# Shaping an antibody against a DUF4279 domain

Let's begin with the surface our antibody covers. The target is a DUF4279 domain-containing protein from Pseudomonadota, and the site is a patch of helices and short loops where hydrophobic side chains lie among charged ones. Every structure and outcome here comes from computation, and none from experiment.

Here is the target: MTAIKRLMQLDFQLLGTTTPPKEISTATGISPDVELEQGERNRELNLPRQNVWSIKSKVKSEVLAEHWEDLERSLKPSIVAIKDAAQTGRAVFTVVVTGEGRIPSIQIPSGMSMFAGLVNAVIDIDHLQY

And here is the starting antibody Fv: VH: QVQLQESGPGLVKPSETLSLTCTVSGFSVSKFEVHWVRQAPGKGLEWLGVIRAHRVADYNTPFTSRLTISVDTSKNQFSLKLSSVTAADTAVYYCARLNTNLAAHWGQGTLVTVSS VL: EIVLTQSPDFQSVTPKEKVTITCRASQSVDVFLHWYQQKPDQSPKLLIKHADERVSGIPSRFSGSGSGTDFTLTINSLEAEDAATYYCQQQDLLVFTFGQGTKLEIK

In silico complex, binder last:
């Protein structure tokens, strides 16, 4: 059996929106991986510190394009609702790269760049080396 | 149970403005996006544009100079205005939800005839 | 702008035959191509979404295939109630377009 190293993860997040996370889910028709209002997890510590709505790619791949192909199936049909919610907060794509040694080049698919531009999403690349 | 219903005058004179409303029941328009689609008699479907509750509408390119789509949250209604109409604008006009992450909804459509 | 071209424009068909309708996009739309059925004096009805996903309640004789620029709607054993006009429709970001339609009639 070949062990698959996870070298890459792609997440899309709507952060700090005034639109409630449950309303984002209703408007988009997407079931998110995280759907938390500010303080919902711990009221006394105010955790999370802002509204969080996020989805994560489900594929195991070292190629960013394959992660984007997984997310775009749900994100693209709801771009109108996502753009609307994003204007009340921040939209972020997070590319998590994990591994040993030299970090591989990251190729952002043109479709991902275009989507990010239309919803004003930041593309945040997070390197986790060990 | 979302329902969409188009309404407006059935007859409009050439060069005037066609004005329609789409009334939404079973859902708040503040949380809804509505597409407008038309169909000339015996012809195909033509997408006109979309609006979100808080936003400027997005229009199909040929209509950018003549078409206005708007929302009135107090009346739970979407509106369409098409200026400077000709006989080519005679069509059944639909309001619809086209987001494939959600259940499809179409109004019944309303025929608008442009004739002198 | 993306243009969708359907073939054929019109087809007269015999019940129980296999019917194939094609849709060609002028640029890639990946899998974001959908198929609608419209019967006379009715609103369009979504049959297939994302090229090949049948909508709940749609008979299994309807199927879709394709990606990129070339898409096919297939009716494997036509029934009389399938006489209608069929449209492909695409979404690429904020751009929505329909094909010109394919009318099926029963012989």
């Amino acid at each position: 059996m070949t062990a698959i190293k996870r070298l890459m993860q792609l997440d899309f997040q709507l952060l700090g929106t005034t639109t409630p996370p449950k309303e984002i889910s209703t408007a988009t028709g997407i079931s998110p991986d995280v759907e938390l209002e500010q303080g919902e997890r711990n009221r006394e510590l105010n955790l999370p510190r802002q509204n969080v709505w996020s989805i994560k790619s489900k594929v195991k791949s070292e190629v960013l394009a394959e992660h984007w192909e997984d997310l775009e199936r749900s994100l693209k049909p709801s771009i109108v609702a996502i753009k609307d919610a994003a204007q009340t907060g921040r939209a972020v794509f997070t590319v998590v790269v994990t591994g040993e040694g030299r970090i591989p080049s990251i190729q952002i698919p043109s479709g991902m760049s275009m989507f990010a531009g239309l919803v004003n999403a930041v593309i945040d690349i997070d390197h986790l080396q060990y | 149970q979302v329902q969409l219903q188009e309404s407006g005058p059935g007859l409009v004179k050439p060069s005037e403005t066609l004005s329609l409303t789409c009334t939404v029941s079973g859902f708040s328009v503040s949380k809804f996006e509505v597409h407008w689609v038309r169909q000339a008699p015996g012809k195909g479907l033509e997408w006109l544009g979309v609006i979100r509750a808080h936003r400027v509408a997005d229009y199909n390119t040929p209509f950018t100079s003549r078409l206005t789509i708007s929302v009135d949250t107090s009346k739970n209604q979407f509106s369409l205005k098409l200026s400077s109409v000709t006989a080519a604008d005679t069509a059944v006009y639909y309001c619809a939800r086209l987001n494939t992450n959600l259940a499809a909804h179409w109004g019944q459509g309303t025929l608008v005839t442009v004739s002198s | 702008e993306i243009v969708l071209t359907q073939s054929p424009d019109f087809q007269s068909v015999t019940p129980k035959e296999k019917v194939t309708i094609t849709c060609r996009a002028s640029q890639s739309v990946d899998v974001f191509l959908h198929w609608y059925q419209q019967k006379p004096d009715q609103s369009p009805k979504l049959l297939i979404k994302h090229a090949d996903e049948r909508v709940s309640g749609i008979p299994s004789r309807f199927s879709g295939s394709g990606s990129g620029t070339d898409f096919t709607l297939t009716i494997n054993s036509l029934e009389a109630e399938d006489a209608a006009t069929y449209y492909c429709q695409q979404q690429d970001l904020l751009v929505f377009t329909f094909g010109q339609g394919t009318k099926l009639e029963i012989k």

Numbering runs sequentially along each chain, with no antibody scheme. Each trial is compared with the parent sequence, meaning the best design so far.

## Heavy-chain E33L

We first evaluate heavy-chain E33L, and the result is a far looser predicted binder than the parent sequence. Glu33, in CDR-H1, rests against target Val80. Leucine might seem a natural partner for valine, but no reliable complex emerges, so the contacts cannot explain the loss.

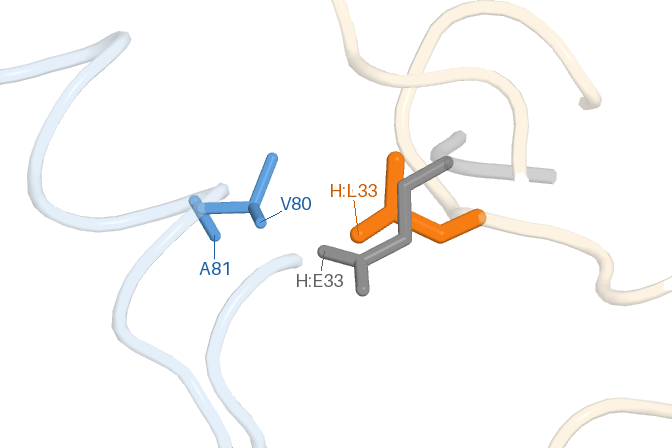
Heavy-chain E33L beside target Val80 and Ala81, with the old side chain gray, the new one orange and the target blue. In every panel, a dashed line is a polar contact in that particular model; the text goes by what most predictions agree on, which may be fewer bonds.

## Heavy-chain R55G and N99G, light-chain L93F

Taken together, heavy-chain R55G and N99G with light-chain L93F are predicted to bind far less tightly. In the parent, heavy-chain Arg55 has no stable contact, while Asn99 hydrogen-bonds to target Ser78 and the Pro77 backbone. Light-chain Leu93 nestles among target Ile79, Met114, Phe115 and Leu118. The variant cannot be placed reliably, and we cannot blame any single swap.

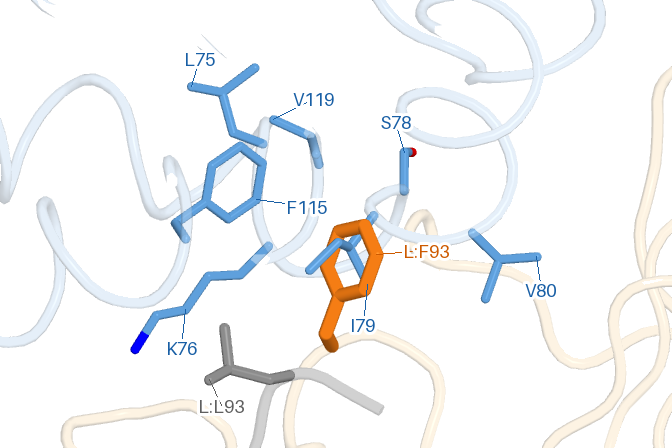
Light-chain L93F, overlaid on the parent's pose near target Ile79, Val80 and Phe115.

## Heavy-chain N99D

Heavy-chain N99D is expected to be highly detrimental to binding. The hydrogen bonds from CDR-H3 to target Pro77 and Ser78 give way to an uncertain pose. Aspartate keeps asparagine's shape but adds a charge and cannot donate a side-chain hydrogen bond, which suggests the amide matters.

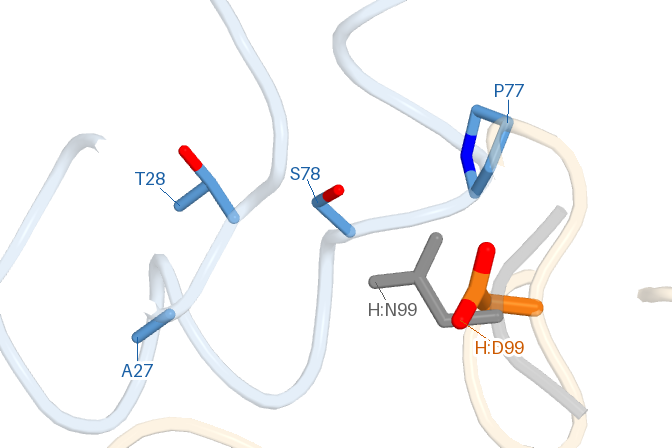
Heavy-chain N99D, overlaid on the parent's pose near target Pro77 and Ser78.

## Heavy-chain N99M

Grafting heavy-chain N99M onto the parent sequence greatly loosens its predicted grip, and no convincing complex forms. Methionine is flexible, but it probably cannot replace the amide's bonds to the target loop.

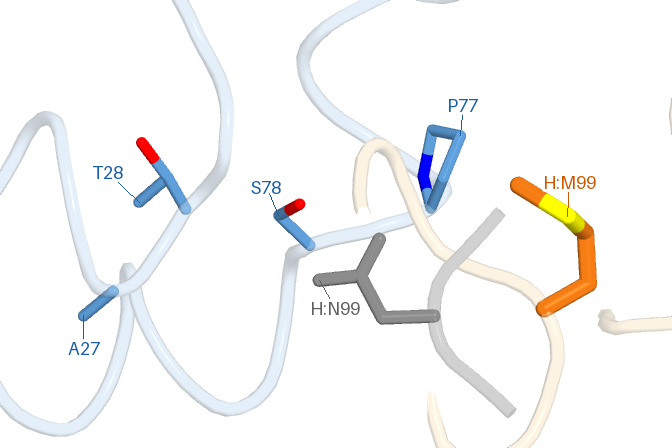
Heavy-chain N99M beside target Ala27, Thr28, Pro77 and Ser78.

## Heavy-chain N99Y

Now it is heavy-chain N99Y under evaluation, and modelled binding is far looser. Again the pose is unresolved. Tyrosine can hydrogen-bond, but its ring likely carries the hydroxyl well beyond where asparagine meets the target.

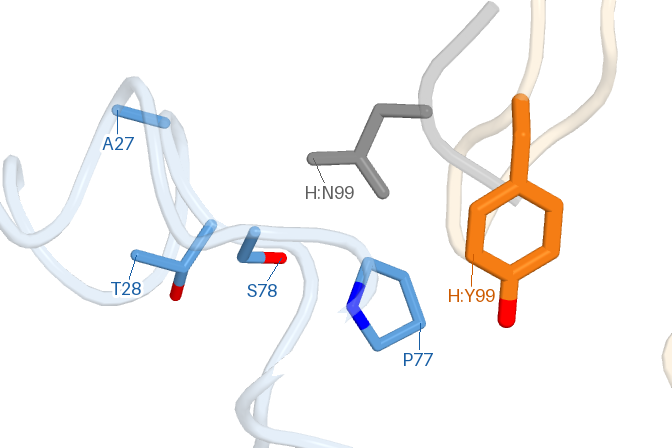
Heavy-chain N99Y, overlaid on the parent's pose near target Pro77 and Ser78.

## Heavy-chain E33V, N99V and N101Q

As a set, heavy-chain E33V, N99V and N101Q give much weaker predicted binding. Besides the positions we have met, this changes Asn101, which touches target Gly29 and Pro77 and hydrogen-bonds to Ser78 and the Ser74 backbone. Disturbing both asparagines may undo that network, though the variant has no dependable pose to confirm it.

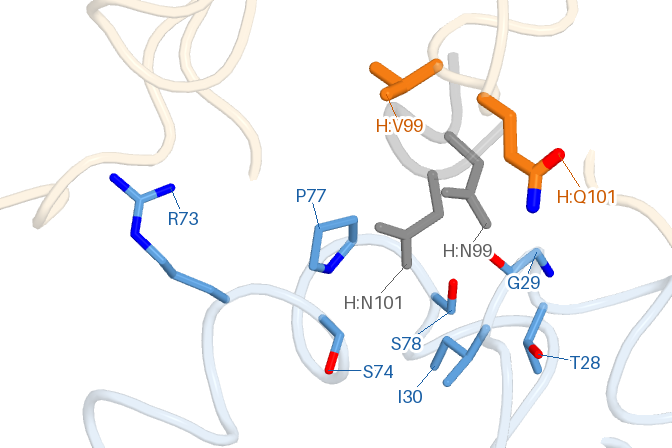
Heavy-chain N101Q and N99V, overlaid on the parent's pose near target Ser74, Pro77 and Ser78.

## Light-chain L94W

Light-chain L94W is predicted to harm binding severely. Leu94, in CDR-L3, fits against target Ile79, Val80 and Leu118, whereas tryptophan keeps only Val80. Heavy-chain Glu33 and Asn101 also lose their packing against target Val80 and Pro77, respectively. The bulky ring seems to shift the wider interface.

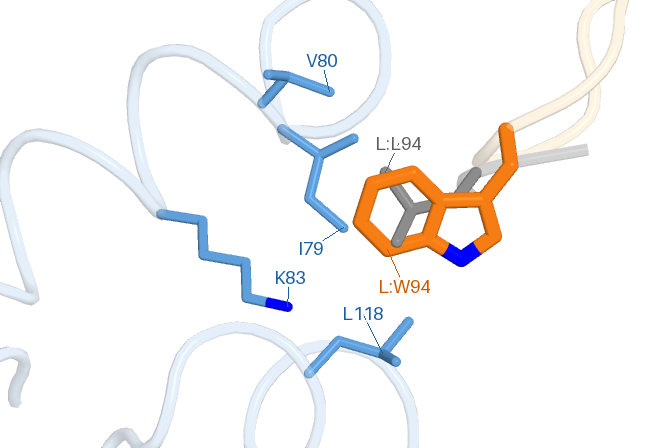
Light-chain L94W beside target Ile79, Val80, Lys83 and Leu118.

## Heavy-chain K31R and L102F, light-chain F32R

Adding heavy-chain K31R and L102F with light-chain F32R sharply loosens the computed grip. In the parent, heavy-chain Lys31 meets target Glu23, and heavy-chain Leu102 meets target Gly29. Light-chain Phe32 lies across target Glu72, Arg73, Lys76 and Pro77. An arginine there might be repelled by the basic residues, but the pose is uncertain and the swaps are confounded.

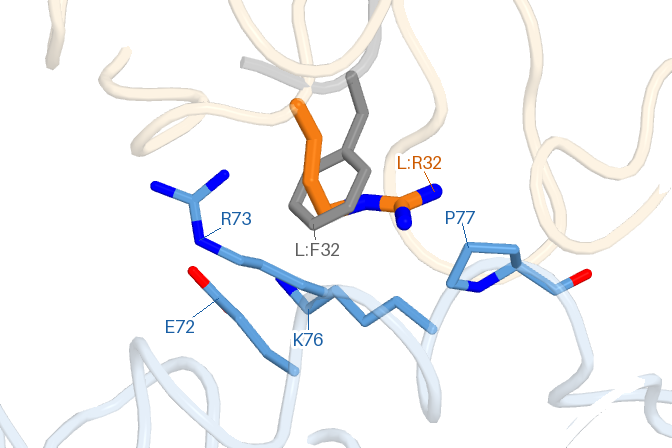
Light-chain F32R beside target Glu72, Arg73, Lys76 and Pro77.

## Heavy-chain V56I

Here we evaluate heavy-chain V56I, and the result is a tighter predicted binder. Val56, in CDR-H2, has no lasting contact, while isoleucine just grazes target Gln87. Heavy-chain Asp58 also gains a salt bridge to target Lys83, so the extra carbon may help by settling the loop. V56I joins the parent sequence.

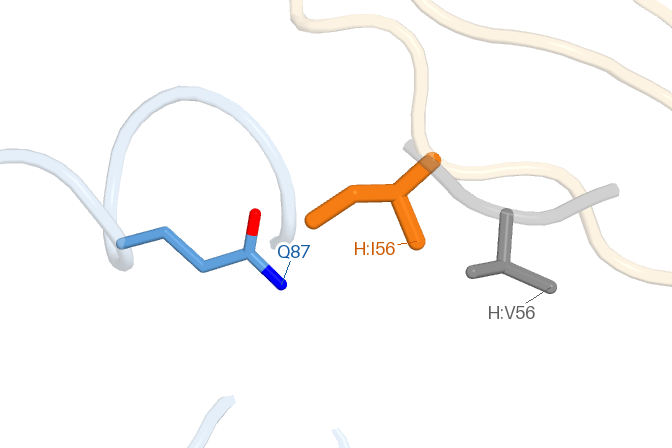
Heavy-chain V56I beside target Gln87.

## Heavy-chain H54K

Taken alone, the heavy-chain H54K variant is expected to bind less tightly. His54 touches and hydrogen-bonds to target Asp84. Lysine keeps the touch but forms no salt bridge, despite its charge. Heavy-chain Leu102 picks up target Thr28, while heavy-chain Asp58 loses its bridge. A long, flexible side chain may suit this spot poorly.

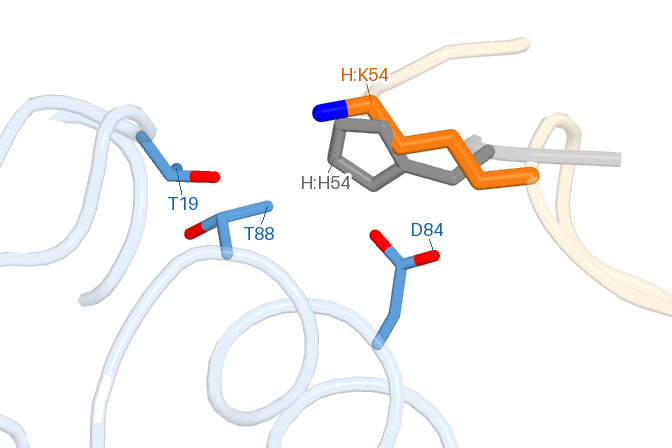
Heavy-chain H54K beside target Thr19, Asp84 and Thr88.

## Heavy-chain R52K, light-chain F32Y and L94V

Heavy-chain R52K with light-chain F32Y and L94V is predicted to be detrimental to binding. Heavy-chain Lys52 trades target Val80 for Ala81 and forms a salt bridge with Asp84. Light-chain Tyr32 hydrogen-bonds to the target Arg73 backbone but leaves Pro77, and light-chain Val94 touches target Val80 instead of Ile79.

Elsewhere, heavy-chain Phe32 takes over from Phe27 against target Thr26, while heavy-chain Asp58 and Leu102 lose their contacts. Notice that new polar bonds do not guarantee a net gain.

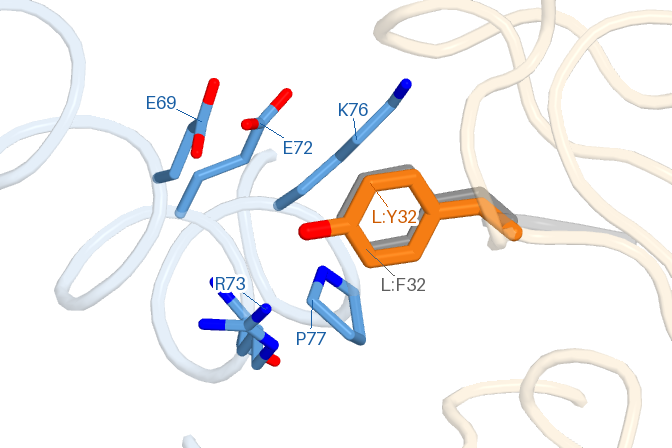
Light-chain F32Y beside target Glu72, Arg73, Lys76 and Pro77.

## Heavy-chain F27K and E33H, light-chain F32E

Grafting on heavy-chain F27K and E33H with light-chain F32E greatly weakens the modelled grip. The original residues cover target Thr26, Val80 and the patch around Lys76, respectively, and the variant finds no clear placement. Replacing aromatic rings with charges plausibly costs packing, though no swap is isolated.

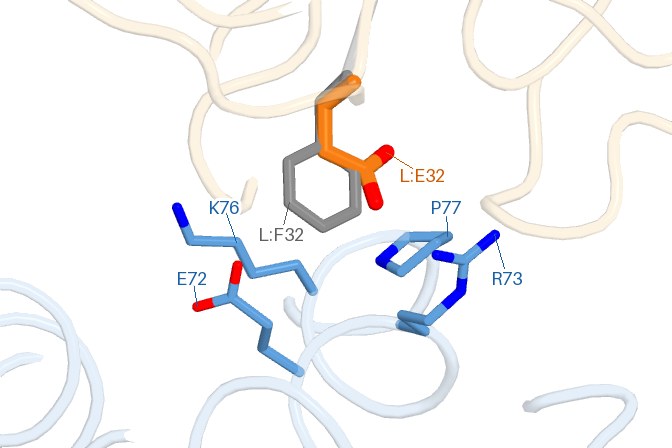
Light-chain F32E, overlaid on the parent's pose near target Glu72, Arg73, Lys76 and Pro77.

## Heavy-chain L102I

This trial evaluates heavy-chain L102I, and predicted binding is about as tight as the parent's. The side chain moves its contact from target Gly29 to neighboring Thr28, apparently an even trade. The parent sequence keeps leucine.

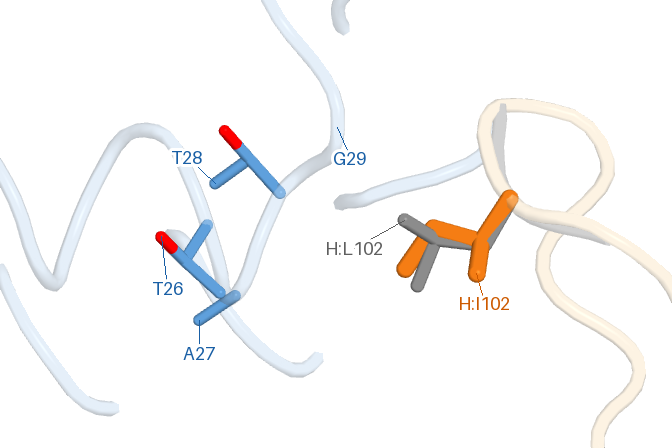
Heavy-chain L102I beside target Thr28 and Gly29.

## Heavy-chain R52Q

On its own, heavy-chain R52Q is expected to give tighter binding. Arginine lies against target Val80 and Asp84, and glutamine against Ala81 and Asp84. Heavy-chain Phe32 now covers target Thr26 and Ala27 as heavy-chain Phe27 lets go. Heavy-chain His54 reaches target Thr88, though light-chain Asp30 loses its salt bridge to target Lys76.

A shorter, neutral residue may sit more comfortably here, where the starting arginine lay close to the positive charge of target Lys83. We carry R52Q forward.

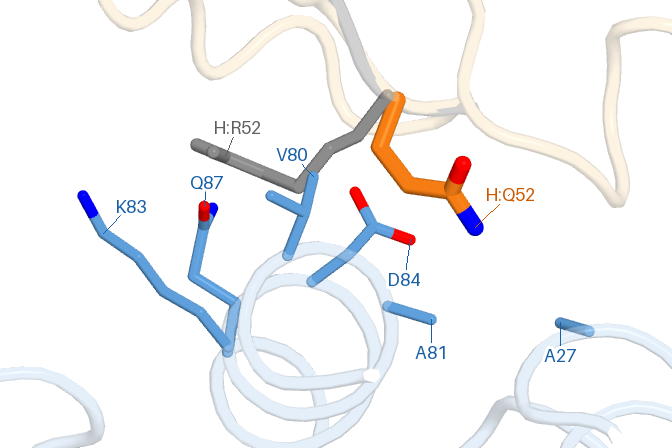
Heavy-chain R52Q beside target Val80, Ala81, Lys83 and Asp84.

## Light-chain D92F

Light-chain D92F is computed to be very damaging to binding. Asp92 has no consistent target contact, and the variant has no trustworthy pose, so the contacts leave this result unexplained.

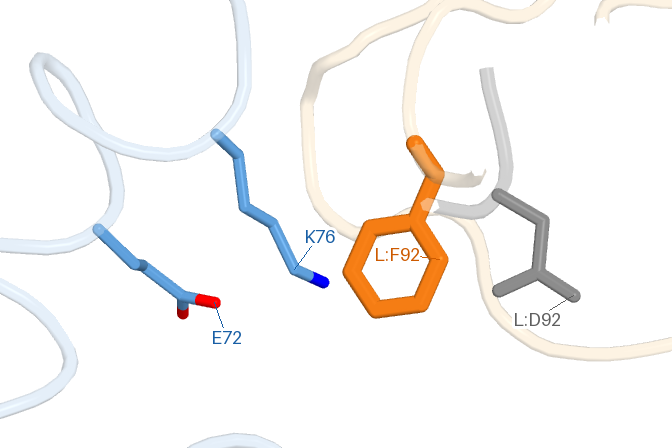
Light-chain D92F, overlaid on the parent's pose near target Glu72 and Lys76.

## Heavy-chain K31I, Q52S and H54N

Putting heavy-chain K31I, Q52S and H54N onto the parent sequence improves its predicted grip. Ile31 keeps the contact with target Glu23 and adds Ala27. Heavy-chain Ser52 exchanges packing for a hydrogen bond to target Asp84, and the heavy-chain Ala53 backbone joins in. Heavy-chain Asn54 retains histidine's backbone bond and packing there, but loses its side-chain bond and its contact with target Thr88.

Light-chain Asp30 regains its bridge, while heavy-chain Ile56 and Asp58 release target Gln87 and Lys83. The loop's bonding around target Asp84 may explain the gain, but the swaps share the credit, and all are kept.

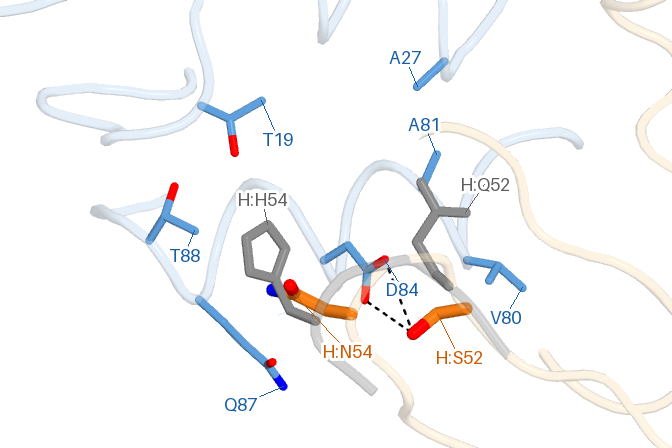
Heavy-chain H54N and Q52S beside target Ala81, Asp84, Gln87 and Thr88.

## Heavy-chain K31I, R52S, H54N and V56I together

These swaps make up the best design overall, which has a confidently modelled interface and is predicted to bind far better than the start.

Here is its sequence: VH: QVQLQESGPGLVKPSETLSLTCTVSGFSVSIFEVHWVRQAPGKGLEWLGVISANRIADYNTPFTSRLTISVDTSKNQFSLKLSSVTAADTAVYYCARLNTNLAAHWGQGTLVTVSS VL: EIVLTQSPDFQSVTPKEKVTITCRASQSVDVFLHWYQQKPDQSPKLLIKHADERVSGIPSRFSGSGSGTDFTLTINSLEAEDAATYYCQQQDLLVFTFGQGTKLEIK

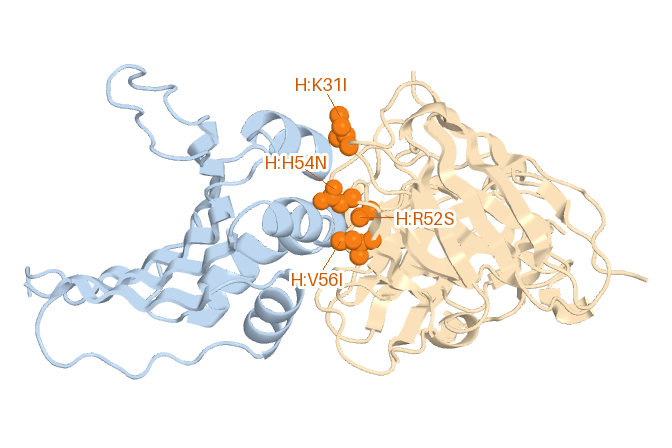
The whole final complex, with the target pale blue, the binder pale orange and the side chains changed from the start as orange spheres.

So what does this target want? At its Pro77–Ser78 loop, the predictions favor the short amides of heavy-chain Asn99 and Asn101, with the direct evidence resting on Asn99. Around target Asp84, they favor a compact, neutral, polar residue at heavy-chain 52, supported by backbone hydrogen bonds from CDR-H2. They also favor isoleucine at heavy-chain 56, while heavy-chain Ile31 and Asn54 are supported only in combination.

On the light chain, the favored design keeps Leu93 and Leu94 against the hydrophobic patch around target Ile79. It also keeps light-chain Phe32 across target Lys76 and Pro77.

The predictions argue against tryptophan at light-chain 94, phenylalanine at light-chain 92 and leucine in place of heavy-chain Glu33. They also disfavor long, positive side chains at heavy-chain 52 and 54, however inviting target Asp84 may look.